Biochemist: The target is a C2 domain-containing protein from Sauria, possibly just one domain of it. The binder is a 73-residue minibinder.

Target: MIQNIRKELKKLGVCCSPSSDTKSLAMGILANDLGAPDRSQGKLRFSLLYNKKQLELILTVTGALGLPRLEYSNTFVQVRLLSQATSSSSDLQHIVHEWQTQVVKTDSSPTFGDQFACTLQEADLTKSSIKLEVKCFDKYSRHIPLGEVRVSLNTLKAFESMEFCRELQKATKDTVGEVLVSLKCLPISQRIEIGLLKVKTTFLCNNAEKRIYARIDVFCNLHKQKHQKSKPKTLASMTIFNETFFFHLPEPVVWDCAVLISIYEMHPKSRQLVGQAALGKGESDNTSDHWECMMRSIQQPVAKWHPLVI

Starting design: QREEIVETIQEEFAIFRRQNPGKTPEQIALQFGQSFLIAYRNGEIEGDPFDDPDNAEMIFEVLIDVLDEYLNQ

This is the structural model for those sequences.
Amino acid sequence: MIQNIRKELKKLGVCCSPSSDTKSLAMGILANDLGAPDRSQGKLRFSLLYNKKQLELILTVTGALGLPRLEYSNTFVQVRLLSQATSSSSDLQHIVHEWQTQVVKTDSSPTFGDQFACTLQEADLTKSSIKLEVKCFDKYSRHIPLGEVRVSLNTLKAFESMEFCRELQKATKDTVGEVLVSLKCLPISQRIEIGLLKVKTTFLCNNAEKRIYARIDVFCNLHKQKHQKSKPKTLASMTIFNETFFFHLPEPVVWDCAVLISIYEMHPKSRQLVGQAALGKGESDNTSDHWECMMRSIQQPVAKWHPLVI
Amino acid sequence: QREEIVETIQEEFAIFRRQNPGKTPEQIALQFGQSFLIAYRNGEIEGDPFDDPDNAEMIFEVLIDVLDEYLNQ
Repeated sequence: MIQNIRKELKKLGVCCSPSSDTKSLAMGILANDLGAPDRSQGKLRFSLLYNKKQLELILTVTGALGLPRLEYSNTFVQVRLLSQATSSSSDLQHIVHEWQTQVVKTDSSPTFGDQFACTLQEADLTKSSIKLEVKCFDKYSRHIPLGEVRVSLNTLKAFESMEFCRELQKATKDTVGEVLVSLKCLPISQRIEIGLLKVKTTFLCNNAEKRIYARIDVFCNLHKQKHQKSKPKTLASMTIFNETFFFHLPEPVVWDCAVLISIYEMHPKSRQLVGQAALGKGESDNTSDHWECMMRSIQQPVAKWHPLVI
Repeated sequence: QREEIVETIQEEFAIFRRQNPGKTPEQIALQFGQSFLIAYRNGEIEGDPFDDPDNAEMIFEVLIDVLDEYLNQ
């Protein structure tokens, strides 16, 4: 009995920590490409209902059709309710709610049936959307995105369940804020100084005080560094950290060095990811410029803003 | 460290059992194991032992031990 359960759980991937693929995750963020093909395959079936009297949004994830056939088949859907910031020139988003379906063992046409509900003010529908991202586990326990669907809530008809069957699109990250990071190269001591200065997020005011902290992961080709955590800070639209972290990096320090900065919201027994920023080589000229500027400006701090994505 | 992992998994498992009445013990064990590993992989488990990559295999084995104990009651 337990051996069958062990076997099934091993299919989700053996024991990869959240940081075990830090380099791959950082590169995906920098490239805005998480391994999804240019053309996503399949369709996602779901429904939305908005109850105007109760101010309640109900979402049902029915299933998917025509997913790519892979050696593994464990599939789930990550659902996010996103709200756009009211800034006139900003495309910043924040996560209002997040859900995940059960994991379903399938070859190409999984059935989920999960239903989710949340409170949503009628006035907020015009700036709100639902993102559904289909993910699977590969044989190395990585969450591989198979595609996504996005639906704007400004088109919902009250008291009427709207059914959707939409083609999956290439999965992308959403920008949810920015982080101000300083980098300083200290070659004599073979260290890199990383300064976490400020975190800017779309602040959604509610009655509860919230605390956040940052986790910093650094890796190089030959060595995996132990991550470091900031002290917790009270969440604000601009949260001031002004905290410095040192990583001992052997020579040569920078051939394939990458940094992943993860901002977490604290909960008593869990934590929720607010957003991530990546530094190092990537597709974007702006992020690679910061690391190179640090290397050219030995022993001088170089500060730049980086997007936080989710 | 192992003790903290055991305590966290036992607490989460107790919560999951209360929230999932009417399921068989085998269903509860498998579904909790899946849910916990997804949360762990997503980085949603708070605690220093869960942030250490060297602990990943111990975390899995502790999870199996907790489920095995439950199934043998």

How does it sit?

Structural biologist: Every structure and effect here is computed by prediction, not measured. Binder helices 2 and 3 lie against the target's N-terminal helix, and binder I38 reaches target V103 and F137. The acidic loop between those helices faces target R215, K229 and R271.

Biochemist: Do R41→Q and E44→Q reduce binding?

Structural biologist: No, they increase predicted binding. Binder E44, in the loop, sits near the like-charged target E98, whereas glutamine hydrogen-bonds to it, plausibly relieving repulsion. In helix 2, Q41 gives up arginine's salt bridge to target D21 but hydrogen-bonds to target H143 and the L12 backbone. Either substitution could be responsible. This mutant becomes the reference.

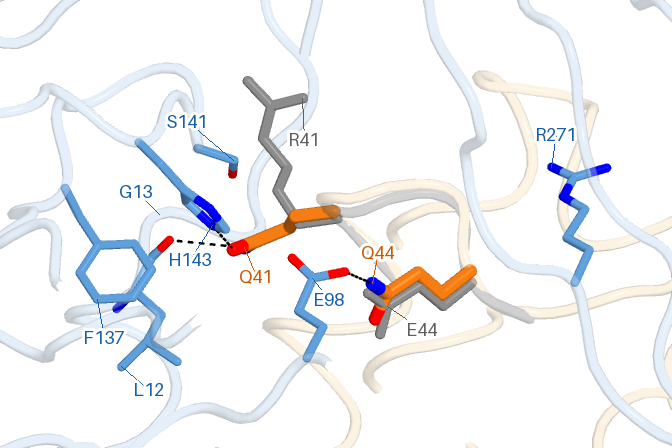
R41→Q and E44→Q near target L12, E98 and H143, with old side chains gray, new ones orange and target residues blue. These views use one predicted model apiece and draw its polar contacts as dashes; only those that persist from model to model count as bonds in the text.

Biochemist: Do E12→L, I38→T, E46→W and F60→I render the binder less effective?

Structural biologist: Yes, far less effective in the prediction, with no reliable placement. In the reference, I38 packs against target F76, Q100, F137 and H143, F60 against the N-terminal helix, and E46 pairs with target R271. Shrinking two hydrophobic anchors and removing that charge could each hurt.

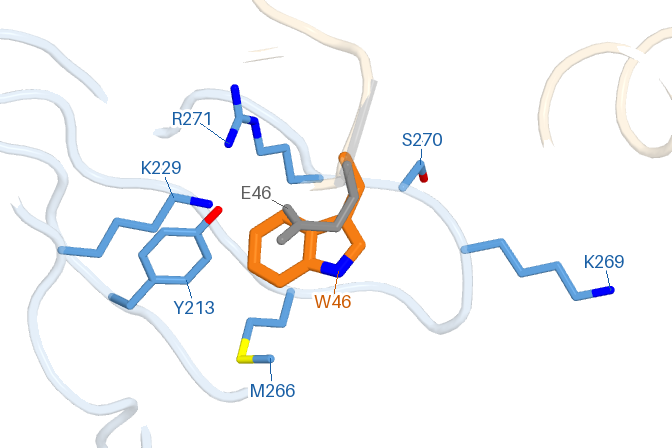
E46→W overlaid on the reference pose, near target Y213 and R271.

Biochemist: So if I introduce A29→V, Q31→M, I45→Q and E61→Q, does binding go down?

Structural biologist: Yes, predicted binding drops sharply, and the binder's position becomes uncertain. E61 in helix 3 loses the charge that pairs with target R6. The other three only graze the target, so the contacts hardly explain a fall this large.

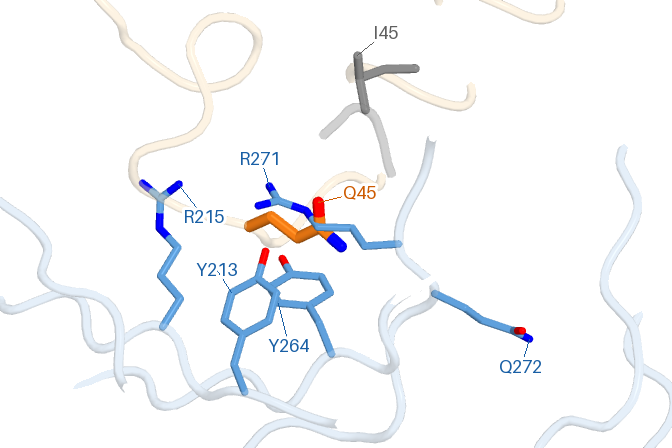
I45→Q superimposed on the reference pose, near target Y264 and R271.

Biochemist: Tell me whether G43→N, D52→E, F60→Q and E61→A improve affinity.

Structural biologist: No, predicted affinity drops. F60's ring lies against target R6, L9, K10 and V14, while glutamine only brushes V14 and C15. A61 loses the R6 salt bridge. New contacts from N43 to target P18 and T22 apparently cannot compensate.

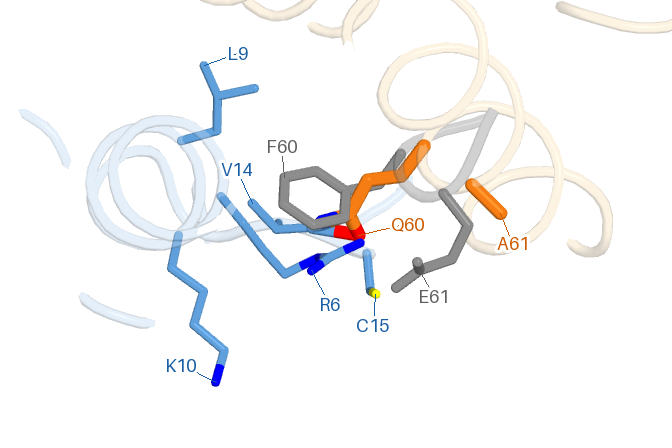
F60→Q and E61→A beside target R6, L9, K10 and V14.

Biochemist: True or false: L37→W with E61→K strengthens binding.

Structural biologist: False; modelled binding gets weaker. In helix 2, W37 trades leucine's contact with target L9 for L12, V14 and the G13 backbone, and neighbouring I38 loses target Q100 and F137. K61 replaces the partner of target R6 with a like charge. Both could contribute.

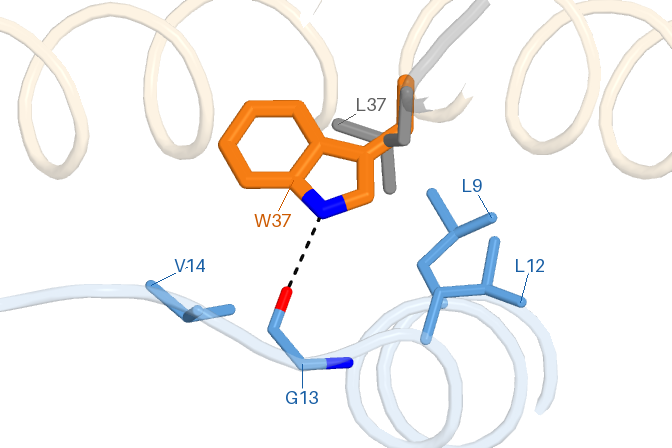
L37→W among target L9, L12, G13 and V14.

Biochemist: Do N42→G and L71→I reduce binding?

Structural biologist: No, predicted binding holds. G42 loses the hydrogen bond to target H143, and I71 sits more loosely than leucine against target M1 and I2. Neither contact seems essential, but the reference stays.

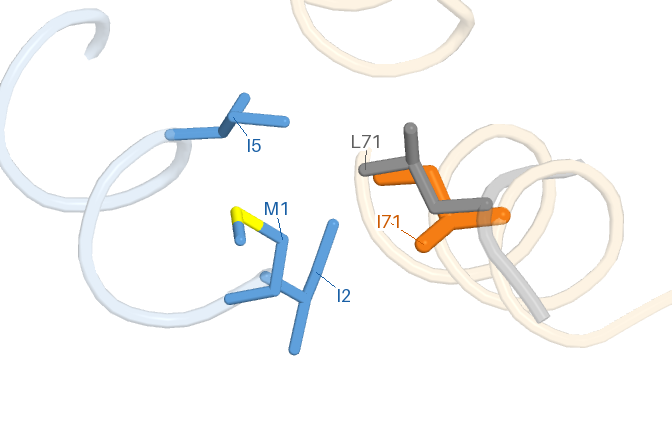
L71→I near target M1, I2 and I5.

Biochemist: Do E12→Q and F13→L make the binder less effective?

Structural biologist: No; it is predicted to be about equally effective. Both lie in helix 1, where residue 12 just skims target K269 and residue 13 has no lasting contact, before or after. Neither is kept from this mutant.

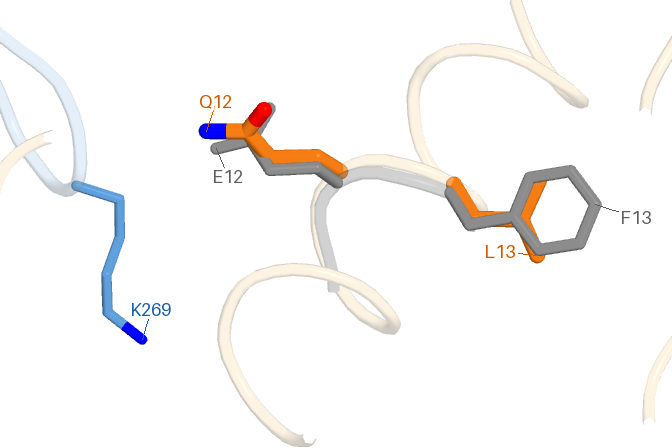
E12→Q and F13→L, with target K269.

Biochemist: If I introduce I5→M, E12→Q, A39→R and E46→D, does binding go down?

Structural biologist: No, predicted binding goes up. D46 keeps glutamate's hydrogen bond to target Y213 and salt bridge to R271, and packs against R271 instead of K269. The shorter acid may fit more snugly. R39 grazes target Q100, Q12 still skims K269, and residue 5 stays off the interface. No single substitution can take the credit, and all four enter the new reference.

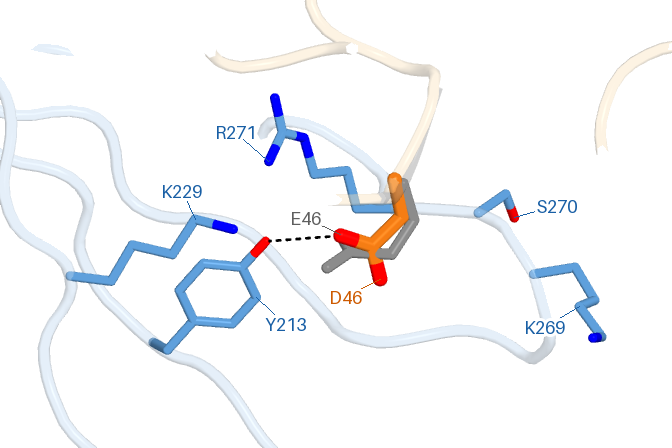
E46→D beside target Y213, K269, S270 and R271.

Biochemist: Do Q34→L and D46→H improve affinity?

Structural biologist: No, predicted affinity falls steeply, and no dependable pose emerges. Leucine cannot make the hydrogen bond from Q34, in helix 2, to the target V103 backbone. Histidine lacks the negative charge that pairs with target R271. Either loss could matter.

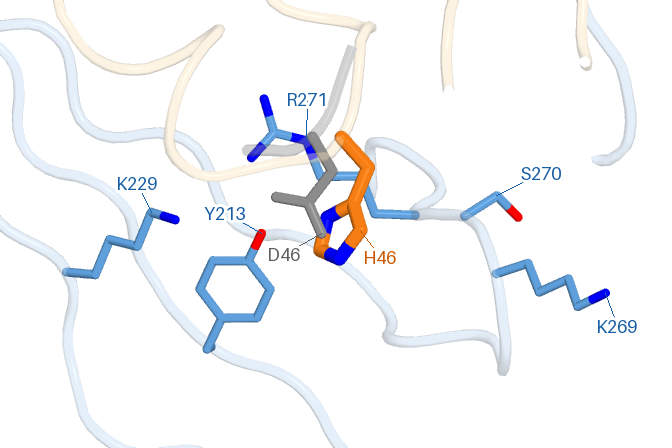
D46→H laid over target Y213, S270 and R271.

Biochemist: True or false: L37→W with D54→E strengthens binding.

Structural biologist: False; predicted binding weakens. Tryptophan again moves from target L9 to L12, G13 and V14, while E54 in helix 3 loses aspartate's salt bridge to target K224. Both tryptophan mutants also pull binder L30 off target L9, suggesting excess bulk, though neither tests tryptophan alone.

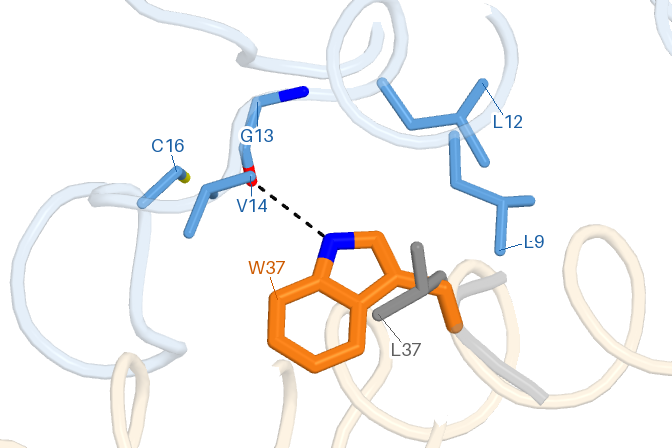
L37→W near target L9, L12, V14 and C16.

Biochemist: Do E11→Q, Q41→M, G43→P and I45→L reduce binding?

Structural biologist: Yes, greatly in the model, and the binder docks differently. M41 loses glutamine's hydrogen bonds to target L12 and H143 and lands on F219 and L222. P43 meets target R215, L260 and Y264, where glycine's backbone bonds to R271. Proline may distort the loop, but the cause is not isolated.

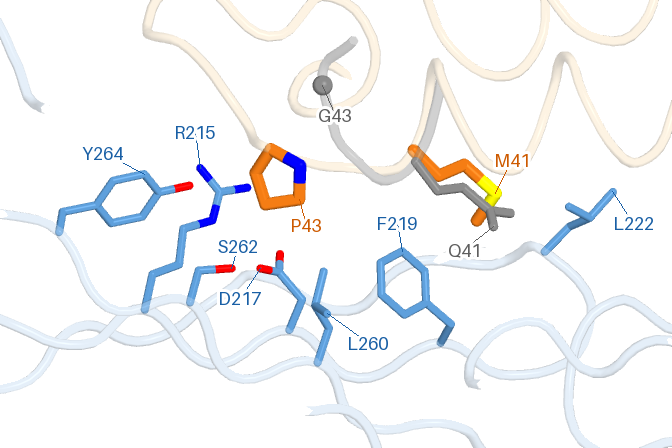
Q41→M and G43→P near target R215, F219, L222 and Y264, with the reference binder laid onto the mutant's pose.

Biochemist: Do L37→Q and I64→Q render the binder less effective?

Structural biologist: Yes, it is predicted to be much less effective. L37 packs against target L9, and I64 in helix 3 against I2 and R6. The glutamines instead hydrogen-bond to the target backbone, the binder shifts, and Q34 loses its bond to target V103. This surface probably prefers hydrophobic partners.

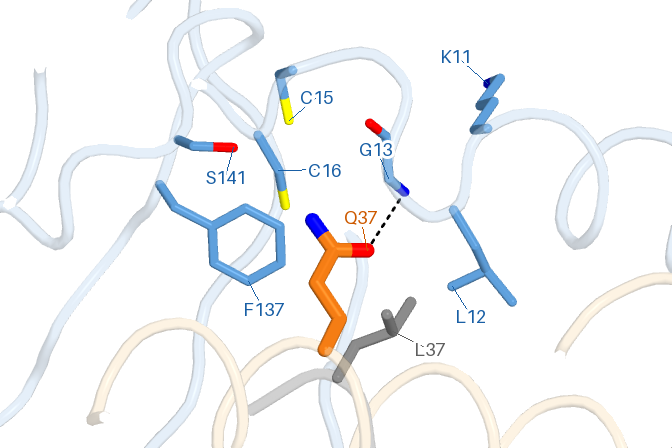
L37→Q near target L12, G13 and C16.

Biochemist: So with L37→M and I45→F, does binding go down?

Structural biologist: No, computed binding holds steady, and the reference stays. M37 leaves target L9 and only brushes L12 and G13, so that leucine contact looks dispensable. F45 rests on target S270, where isoleucine merely skims R271.

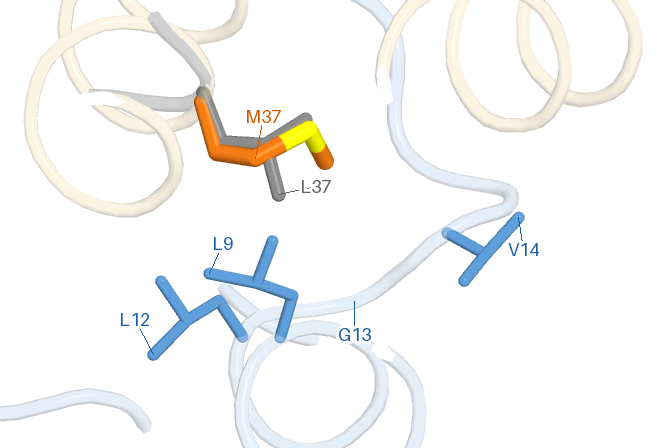
L37→M beside target L9, L12 and G13.

Biochemist: Tell me whether Q31→A, D51→S, E57→L and E61→S improve affinity.

Structural biologist: No, predicted affinity drops a long way, and the pose moves. D51 in the loop forms salt bridges with target R215, K229 and R271; serine keeps none. S61 also loses target R6. These lost charge pairs probably outweigh L57's new packing against target C15.

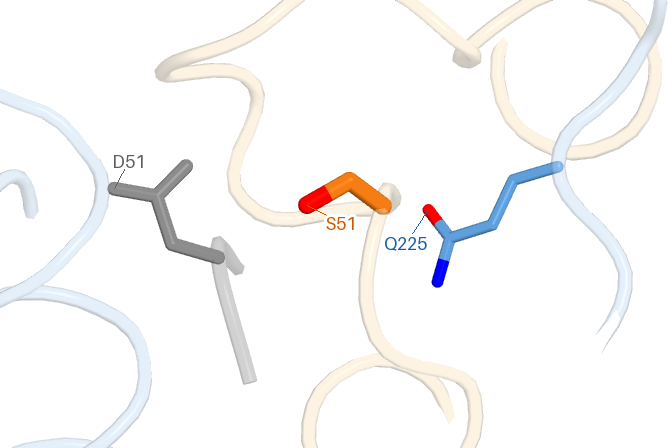
D51→S with target Q225, the reference binder overlaid on the mutant's pose.

Biochemist: True or false: I38→L with L67→M strengthens binding.

Structural biologist: False; predicted binding gets much weaker. L38 keeps target F76 and F137 but loses Q100 and H143, while residue 67 lightly touches the same target residues as before. Isoleucine's branching may suit this pocket better, although M67 could also disturb the binder's own packing.

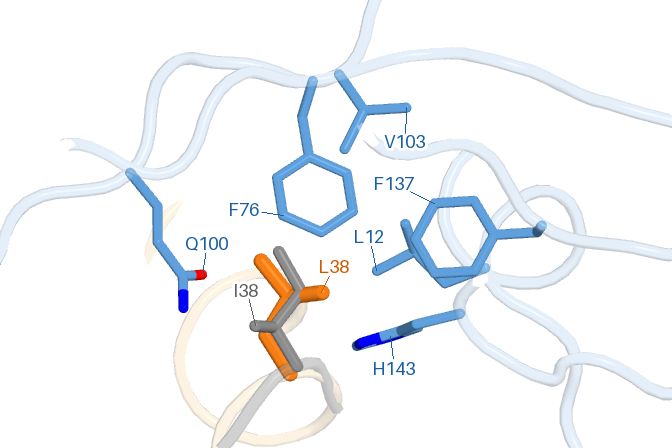
I38→L among target F76, Q100, F137 and H143.

Biochemist: Do T24→S, Q44→E, D46→F and D68→E reduce binding?

Structural biologist: Yes, by a large predicted margin. E44 brings back the like charge beside target E98. F46 loses the hydrogen bond to target Y213 and the salt bridge to R271. These are the likelier causes, since residue 24 stays off the interface and residue 68 still contacts target I2.

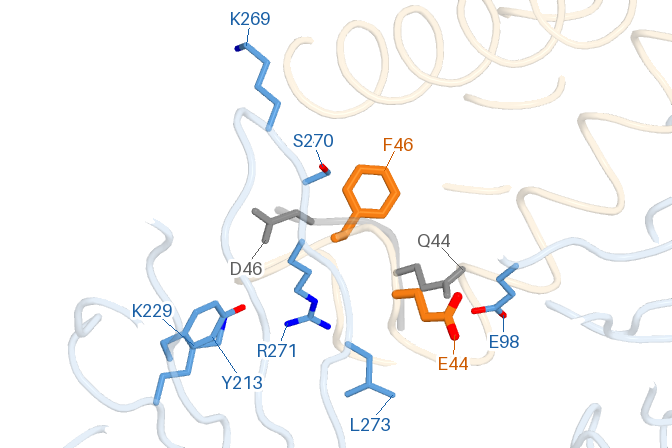
D46→F and Q44→E near target E98, Y213 and R271.

Biochemist: Do I45→V and D68→G make the binder less effective?

Structural biologist: No; it is about equally effective in the prediction. Residue 45 goes from grazing target R271 to bonding with it through the backbone, and G68 loses most of aspartate's contact with target I2. The reference stays.

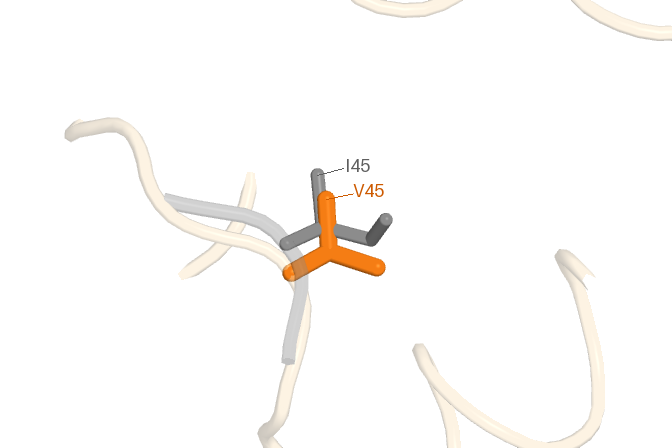
I45→V, with no target residue close enough to be drawn.

Biochemist: Which design comes out best overall?

Structural biologist: The one carrying I5→M, E12→Q, A39→R, R41→Q, E44→Q and E46→D. It is predicted to bind far better than the start, with a confidently modelled interface.

Final design: QREEMVETIQEQFAIFRRQNPGKTPEQIALQFGQSFLIRYQNGQIDGDPFDDPDNAEMIFEVLIDVLDEYLNQ

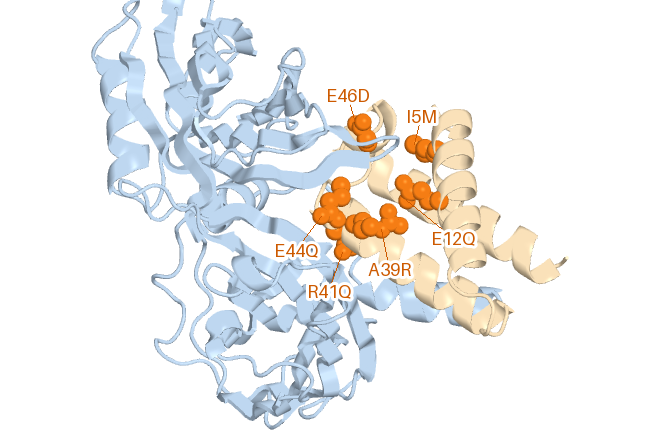
The final complex, with the target pale blue, the binder pale orange and side chains that differ from the start as orange spheres.

Biochemist: What does this target want from a binder?

Structural biologist: The substitutions come in groups, so each preference is an inference. The predictions favor hydrophobic binder residues against the target's N-terminal helix, particularly F60 and I64, with leucine or methionine at 37. They also favor isoleucine at 38, in the pocket around target F76 and F137.

Acids suit the basic patches: binder D46 facing target R271, D51 among R215, K229 and R271, and E61 facing R6. Neutral hydrogen-bonding glutamines suit binder positions 34, 41 and 44. Positions 42, 68 and 71 appear tolerant, and 45 accepts other hydrophobic residues.

The predictions argue against an acid beside target E98, rings at binder 46, proline at 43, tryptophan at 37, polar replacements on the hydrophobic face, and removing the charge at 51 or 61.